# Changing a nanobody against ferrous iron transport protein A

Target, bacterial ferrous iron transport protein A: MDATLTDLRSETAVLDPLPSRPTSLADLPTGQPARVREVRLPQAGSGHGHGAQLVLRLLEIGFVPGESVSVVAIGPGGREPLAVRVAGALFALRLHEAEHVLVEPL

Starting nanobody, numbered sequentially along the chain: QVQLVESGGGLVQPGGSLRLSCAASGSTSGILEMGWYRQAPGEQRESVASMDNLGGAYYADSVKGRFTISRDNAKNTVALQMNSLKPEDTAVYYCHAYVYEGGGIVRYWGQGTQVTVSS

All structures and outcomes here are computed predictions that no experiment has verified.

## L54->E + Y98->M

Would ordering the nanobody with L54->E + Y98->M give me a better binder than the starting design?

Prediction: No, a far worse one. The mutant cannot be placed reliably on the target. Originally, binder L54 in CDR2 nestles against target I61, F91 and L93 and hydrogen-bonds through its backbone to target R57. Binder Y98 in CDR3 rests on target loop residues P76 and P81. A charge in the greasy patch and the loss of a ring against the prolines could both be costly. The starting design remains the running best.

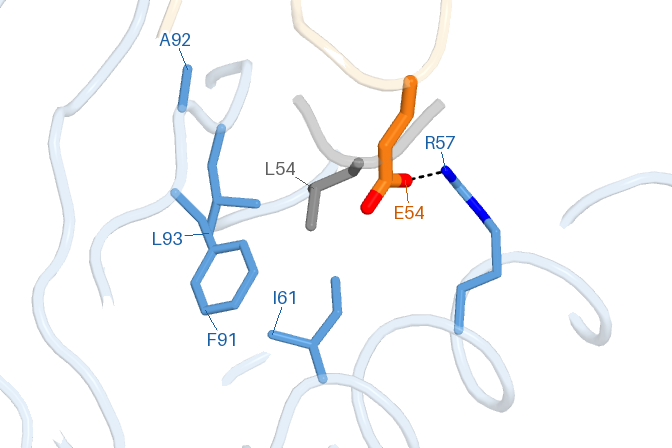
Binder L54->E beside target R57, I61, F91, A92 and L93, with the old side chain gray, the new one orange and target residues blue. The close-ups each come from a single predicted structure, whose polar contacts are dashed; the text follows the consensus of the predictions, so the two can differ.

## N53->S + Y100->F

How does N53->S + Y100->F change affinity for the target?

Prediction: It probably lowers it. Binder N53 in CDR2 hydrogen-bonds to the backbone of target strand residues L90 and A92 and leans on F91. The shorter serine makes no lasting contact, and binder L54 loses its bond to target R57. In CDR3, phenylalanine keeps the tyrosine's contacts with target V72, A73 and L90, so the serine seems the likelier cause.

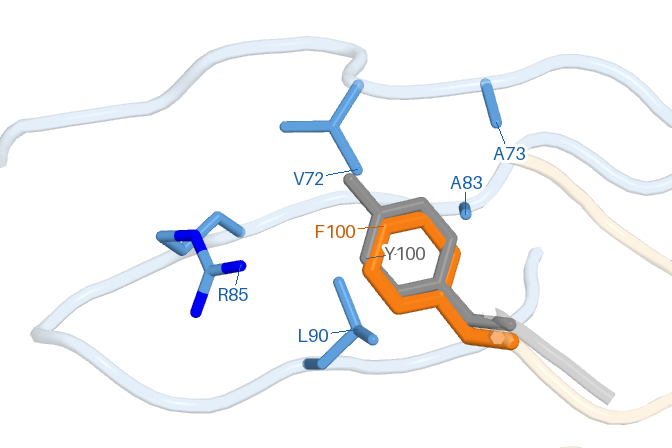
Binder Y100->F with target V72, A73, A83, R85 and L90.

## G103->M + I105->L

Does the G103->M + I105->L mutant lose affinity for the target?

Prediction: Yes, a great deal, and no dependable complex emerges. Both positions lie in CDR3. Binder G103 only grazes target V72 and A73, while binder I105 fits against target A73, I74, G75, P76, P81 and A83. Leucine is just as greasy but branches differently and may fit poorly, or methionine may crowd the space glycine leaves open.

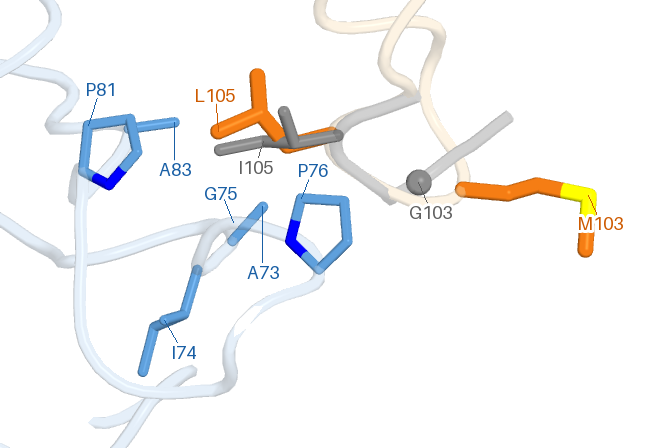
Binder I105->L and G103->M with target A73, I74, G75, P76, P81 and A83.

## N53->S + Y98->F

True or false: N53->S + Y98->F would boost the binder's affinity for the target.

Prediction: False; affinity goes down. Binder F98 still lies against target P76 and P81, but binder S53 merely brushes target F91 and A92 and makes none of asparagine's hydrogen bonds. Both serine mutants fare worse, suggesting that serine is too short to reach the strand's backbone.

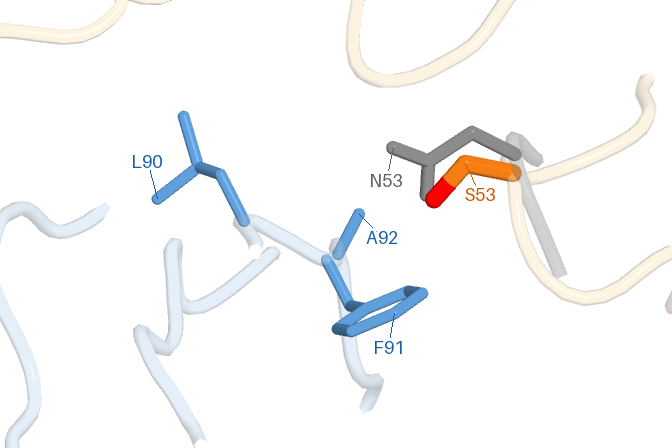
Binder N53->S with target L90, F91 and A92.

## N53->F + G55->Q

Would ordering N53->F + G55->Q give me a better binder than I have now?

Prediction: No, a worse binder. Binder F53 keeps contact with target F91, but its ring cannot hydrogen-bond to the backbone of L90 and A92. Nearby in CDR2, binder G55 lightly touches target R57, whereas glutamine finds no steady partner. The lost bonds or the loss of glycine's flexibility could be responsible.

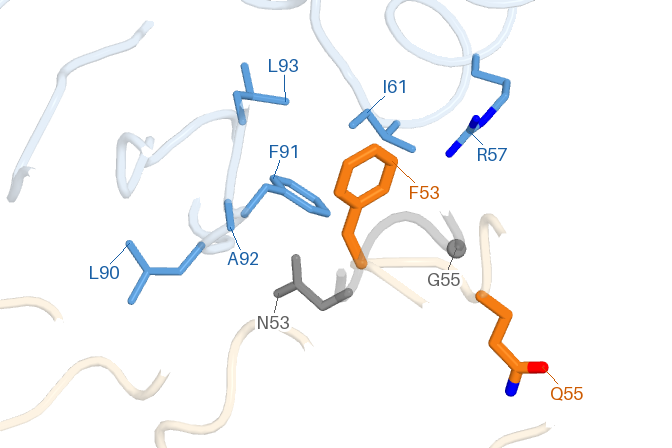
Binder N53->F and G55->Q with target R57, I61, L90, F91, A92 and L93.

## L54->V + I105->V

How does L54->V + I105->V change affinity for the target?

Prediction: It probably lowers it. Binder V54 holds target I61 and F91 but loses L93 and the backbone bond to R57. Binder V105 keeps the target's A73 to P76 stretch but no longer reaches P81 or A83. Binder L32 gains contact with target A92, which apparently does not make up for the shorter side chains.

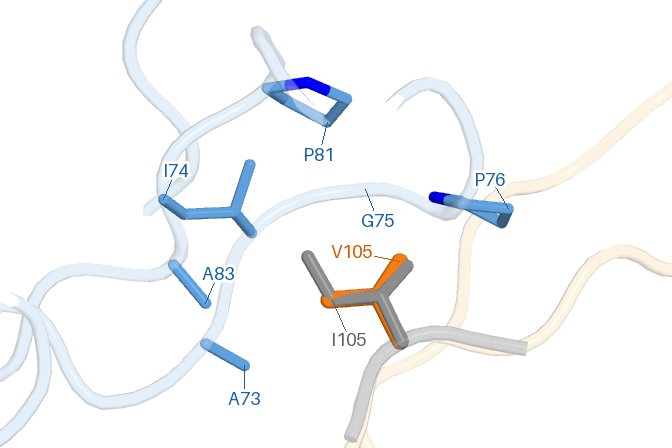
Binder I105->V with target A73, I74, G75, P76, P81 and A83.

## L54->G + G103->F

Does the L54->G + G103->F mutant lose affinity for the target?

Prediction: Yes, heavily, and its placement is uncertain. Glycine removes the binder side chain that covers target I61, F91 and L93, while phenylalanine adds bulk where binder G103 skims target V72 and A73. An emptied patch and a crowded loop are both plausible causes.

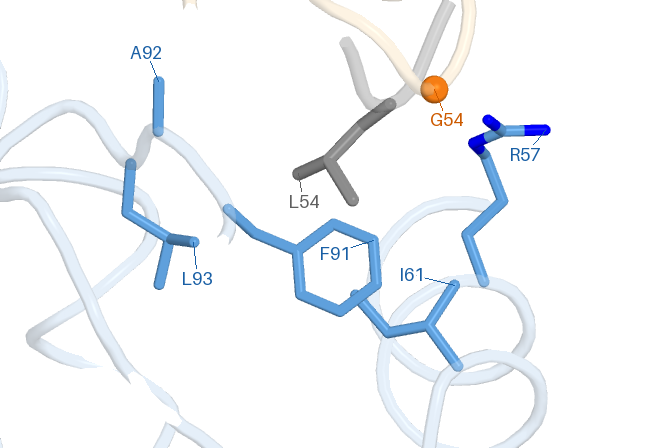
Binder L54->G, overlaid on the earlier design's pose, with target R57, I61, F91, A92 and L93.

## L54->F + Y100->F

True or false: L54->F + Y100->F would boost the binder's affinity for the target.

Prediction: False; affinity stays about level. Binder F54 lies against target R57, I61 and F91, without leucine's L93 contact or backbone bond. Binder F100 again covers target V72, A73 and L90. Binder N53 loses its hydrogen bonds and its contact with target F91, so the contacts do not readily explain the even result. The starting design is still the running best.

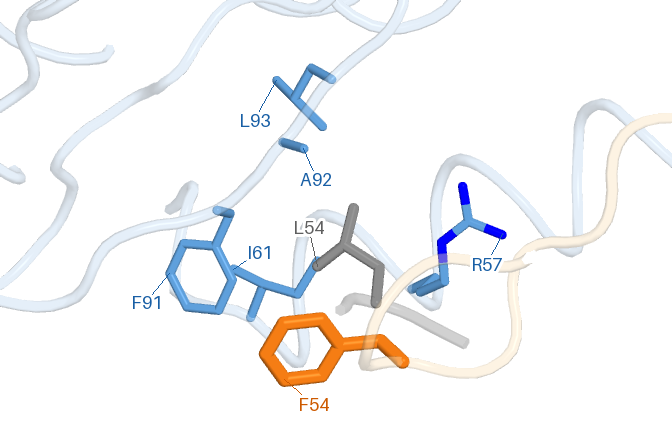
Binder L54->F with target R57, I61, F91, A92 and L93.

## L32->K + I105->R

Would ordering L32->K + I105->R give me a better binder than I have now?

Prediction: No, a far worse binder, with no trustworthy fit to the target. Binder L32 in CDR1 normally touches target L90, and binder I105 sits on the largely nonpolar surface around target A73 and P76. Burying a positive charge at either place would probably cost hydration without supplying a partner.

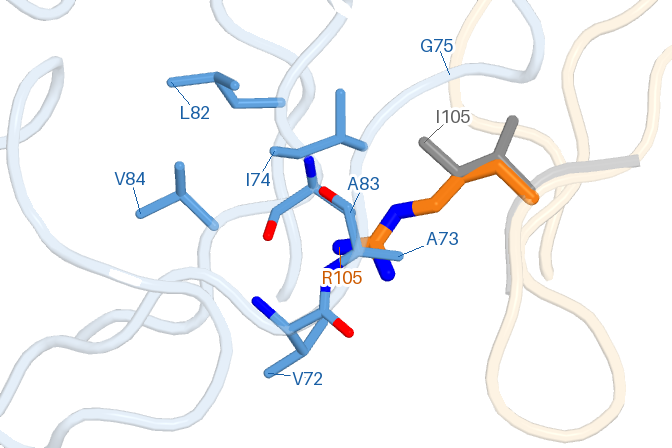
Binder I105->R, overlaid on the earlier design's pose, with target V72, A73, I74, G75, L82, A83 and V84.

## Y58->H + Y100->R

How does Y58->H + Y100->R change affinity for the target?

Prediction: It probably lowers it. Binder Y58 in CDR2 rests against target R94 and hydrogen-bonds to E97; the shorter histidine keeps only the R94 contact. Binder R100 still meets target V72, A73 and L90, but brings a charge to a nonpolar patch. Either change could account for the decline.

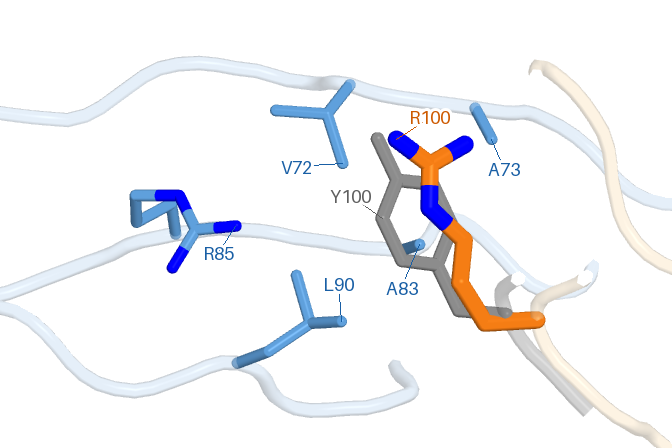
Binder Y100->R with target V72, A73, A83, R85 and L90.

## L54->Y + Y98->G

Does the L54->Y + Y98->G mutant lose affinity for the target?

Prediction: Yes, sharply, and no convincing binding arrangement is found. Glycine strips away the binder ring that lies on target P76 and P81. Tyrosine replaces the leucine facing target I61, F91 and L93. Since the F54 mutant holds level, a ring alone seems an unlikely culprit, leaving the added hydroxyl or the missing Y98 as suspects.

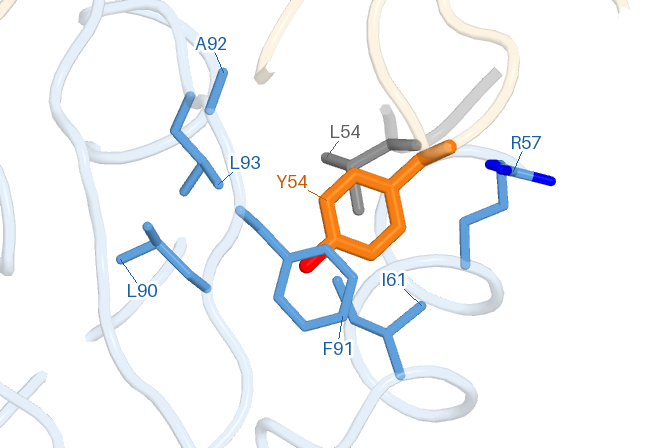
Binder L54->Y, overlaid on the earlier design's pose, with target R57, I61, L90, F91, A92 and L93.

## Y100->T + R107->L

True or false: Y100->T + R107->L would boost the binder's affinity for the target.

Prediction: False; affinity falls steeply, and the mutant has no well-defined position on the target. Threonine may be too small to span target V72, A73 and L90, as tyrosine, phenylalanine and arginine all do. Binder R107 in CDR3 has only a glancing contact with target P76, though its replacement could also contribute.

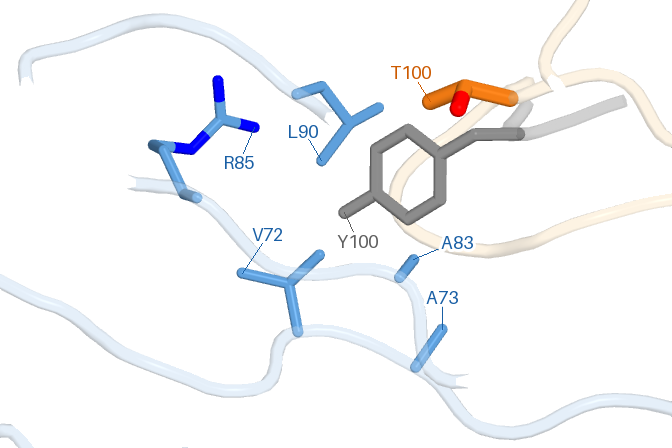
Binder Y100->T, overlaid on the earlier design's pose, with target V72, A73, A83, R85 and L90.

## I31->L + R107->E

Would ordering I31->L + R107->E give me a better binder than I have now?

Prediction: Yes, a better binder. Binder E107 settles against target P76, which arginine only grazes. Position 31 in the binder's CDR1 has no persistent target contact with either side chain. The closer fit at the proline may help, but an indirect effect of L31 cannot be excluded. Both changes are carried forward in the new running best.

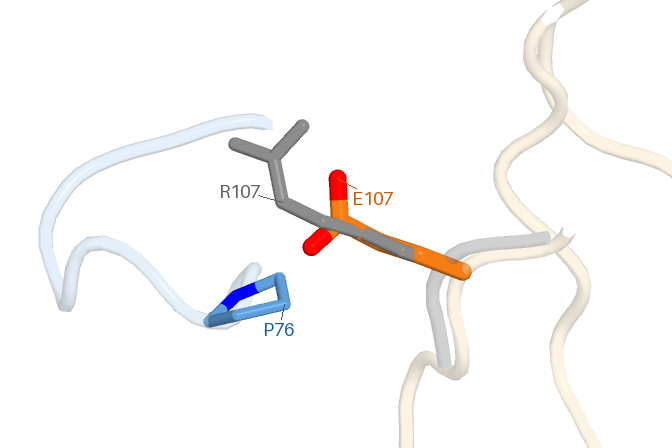
Binder R107->E with target P76.

## Y98->D + E107->T

How does Y98->D + E107->T change affinity for the target?

Prediction: It probably lowers it greatly. Binder D98 loses the tyrosine's hold on target P76 and P81, and binder T107 only skims P76. Prolines pair well with aromatic rings and offer a small, charged aspartate little, so loosening this loop contact is a likely explanation. The running best keeps Y98 and E107.

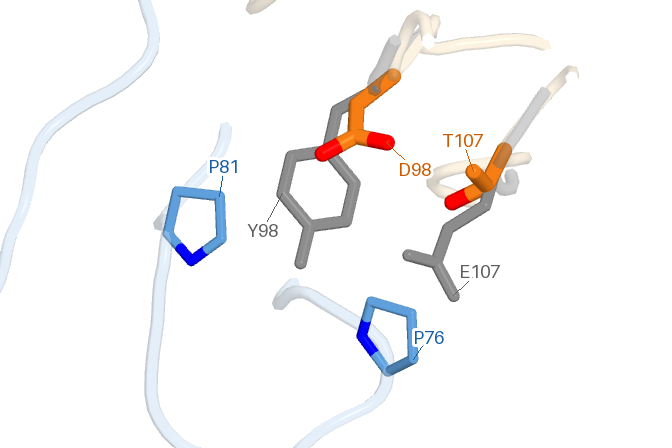
Binder Y98->D and E107->T with target P76 and P81.

## L54->M + G56->I

Does the L54->M + G56->I mutant lose affinity for the target?

Prediction: No, it gains a great deal. In the running best, binder L54 contacts target I61, F91 and L93 but lacks the earlier backbone bond to R57. Methionine keeps those contacts, restores the bond and reaches target L58. Binder G56 only brushes target R57, whereas isoleucine lies against H50 and L54 of the target's helix.

Neighbors join in: binder A57 hydrogen-bonds through its backbone to target H50, and binder Y58 gains contact with target H50 and a hydrogen bond to H96. The two hydrophobic side chains seem to seat CDR2 more fully against the helix, though their contributions cannot be separated. Both join the running best.

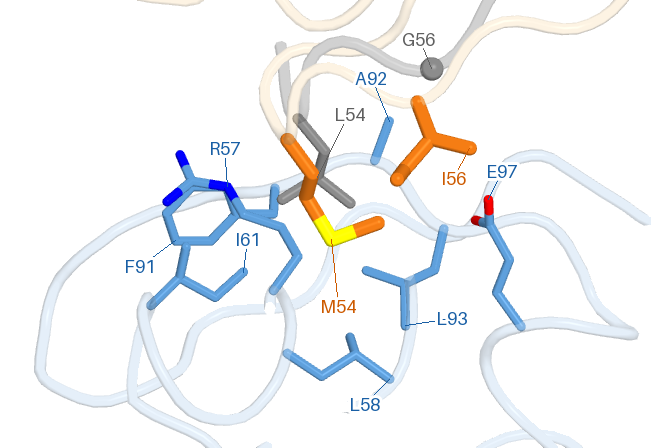
Binder L54->M and G56->I with target R57, L58, I61, F91, A92, L93 and E97.

## A57->V + I105->K

True or false: A57->V + I105->K would boost the binder's affinity for the target.

Prediction: False; affinity drops severely, and the complex cannot be modelled with confidence. Like arginine earlier, lysine puts a charge where binder I105 meets nonpolar target residues, including A73, P76 and A83. Valine might also disturb the backbone bond from binder A57 to target H50. Neither change is kept.

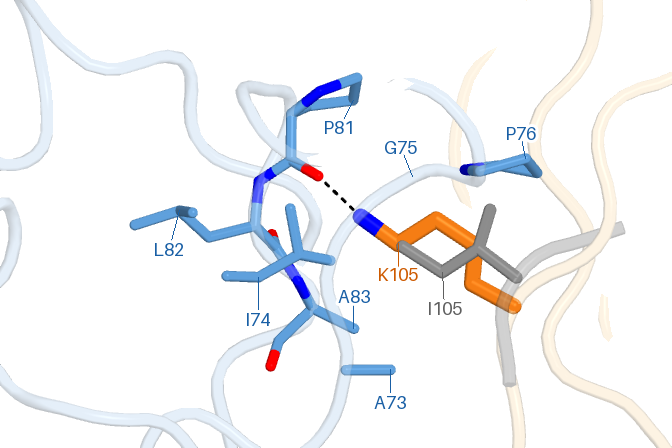
Binder I105->K with target A73, I74, G75, P76, P81, L82 and A83.

## D52->S + N53->Y

Would ordering D52->S + N53->Y give me a better binder than I have now?

Prediction: No, a far worse binder. Serine removes the negative charge of binder D52 near target E97, which might be expected to help. However, binder Y53 keeps only the contact with target F91, giving up the bonds to L90 and A92. Binder L32 and M54 also lose target F91, and binder Y58 loses target H50. The bulky ring may push CDR2 out of place, or D52 may help shape that loop.

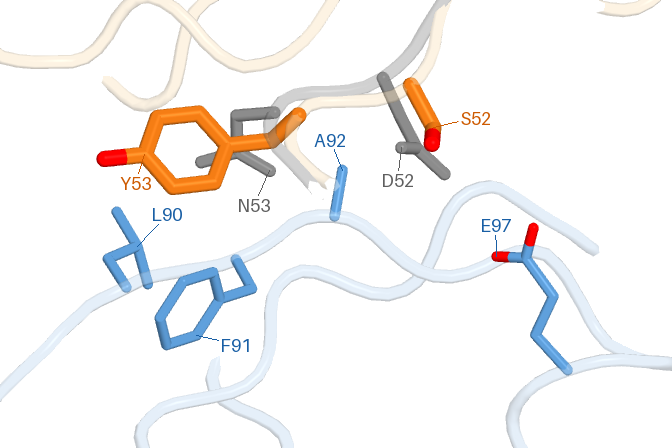
Binder N53->Y and D52->S with target L90, F91, A92 and E97.

## What this target wants from a binder

The best design overall carries I31->L + L54->M + G56->I + R107->E. It is predicted to bind far better than the starting nanobody, with a confidently modelled interface.

Final sequence: QVQLVESGGGLVQPGGSLRLSCAASGSTSGLLEMGWYRQAPGEQRESVASMDNMGIAYYADSVKGRFTISRDNAKNTVALQMNSLKPEDTAVYYCHAYVYEGGGIVEYWGQGTQVTVSS

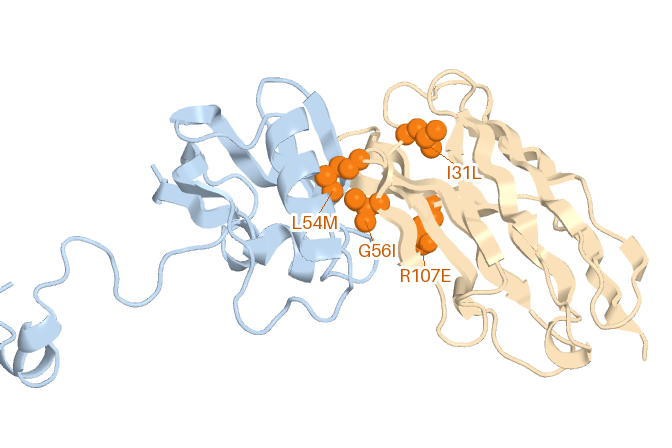
The whole final complex, with the target pale blue, the binder pale orange and the side chains that differ from the start as orange spheres.

In the binder's CDR2, the predictions favor a long, flexible hydrophobic side chain at 54, reaching target L58, I61, F91 and L93, together with isoleucine at 56 against the target's helix. They favor keeping polar partners nearby: binder N53 for the backbone of target L90 and A92, binder S50 for target R94, and binder Y58 for target H96 and E97.

In the binder's CDR3, they favor aromatic rings at 98, against target P76 and P81, and at 100, against target V72, A73 and L90. Isoleucine is preferred at 105, and glutamate at 107 adds contact with target P76. In CDR1, binder L32 covers target L90, F91 and A92.

The predictions argue against charges at binder positions 32, 54, 98, 100 and 105, smaller side chains at the main hydrophobic contacts, bulk at 103, and serine or aromatic rings at 53. Every mutant carries two changes, so these preferences are inferred from pairs and are not established for any single position.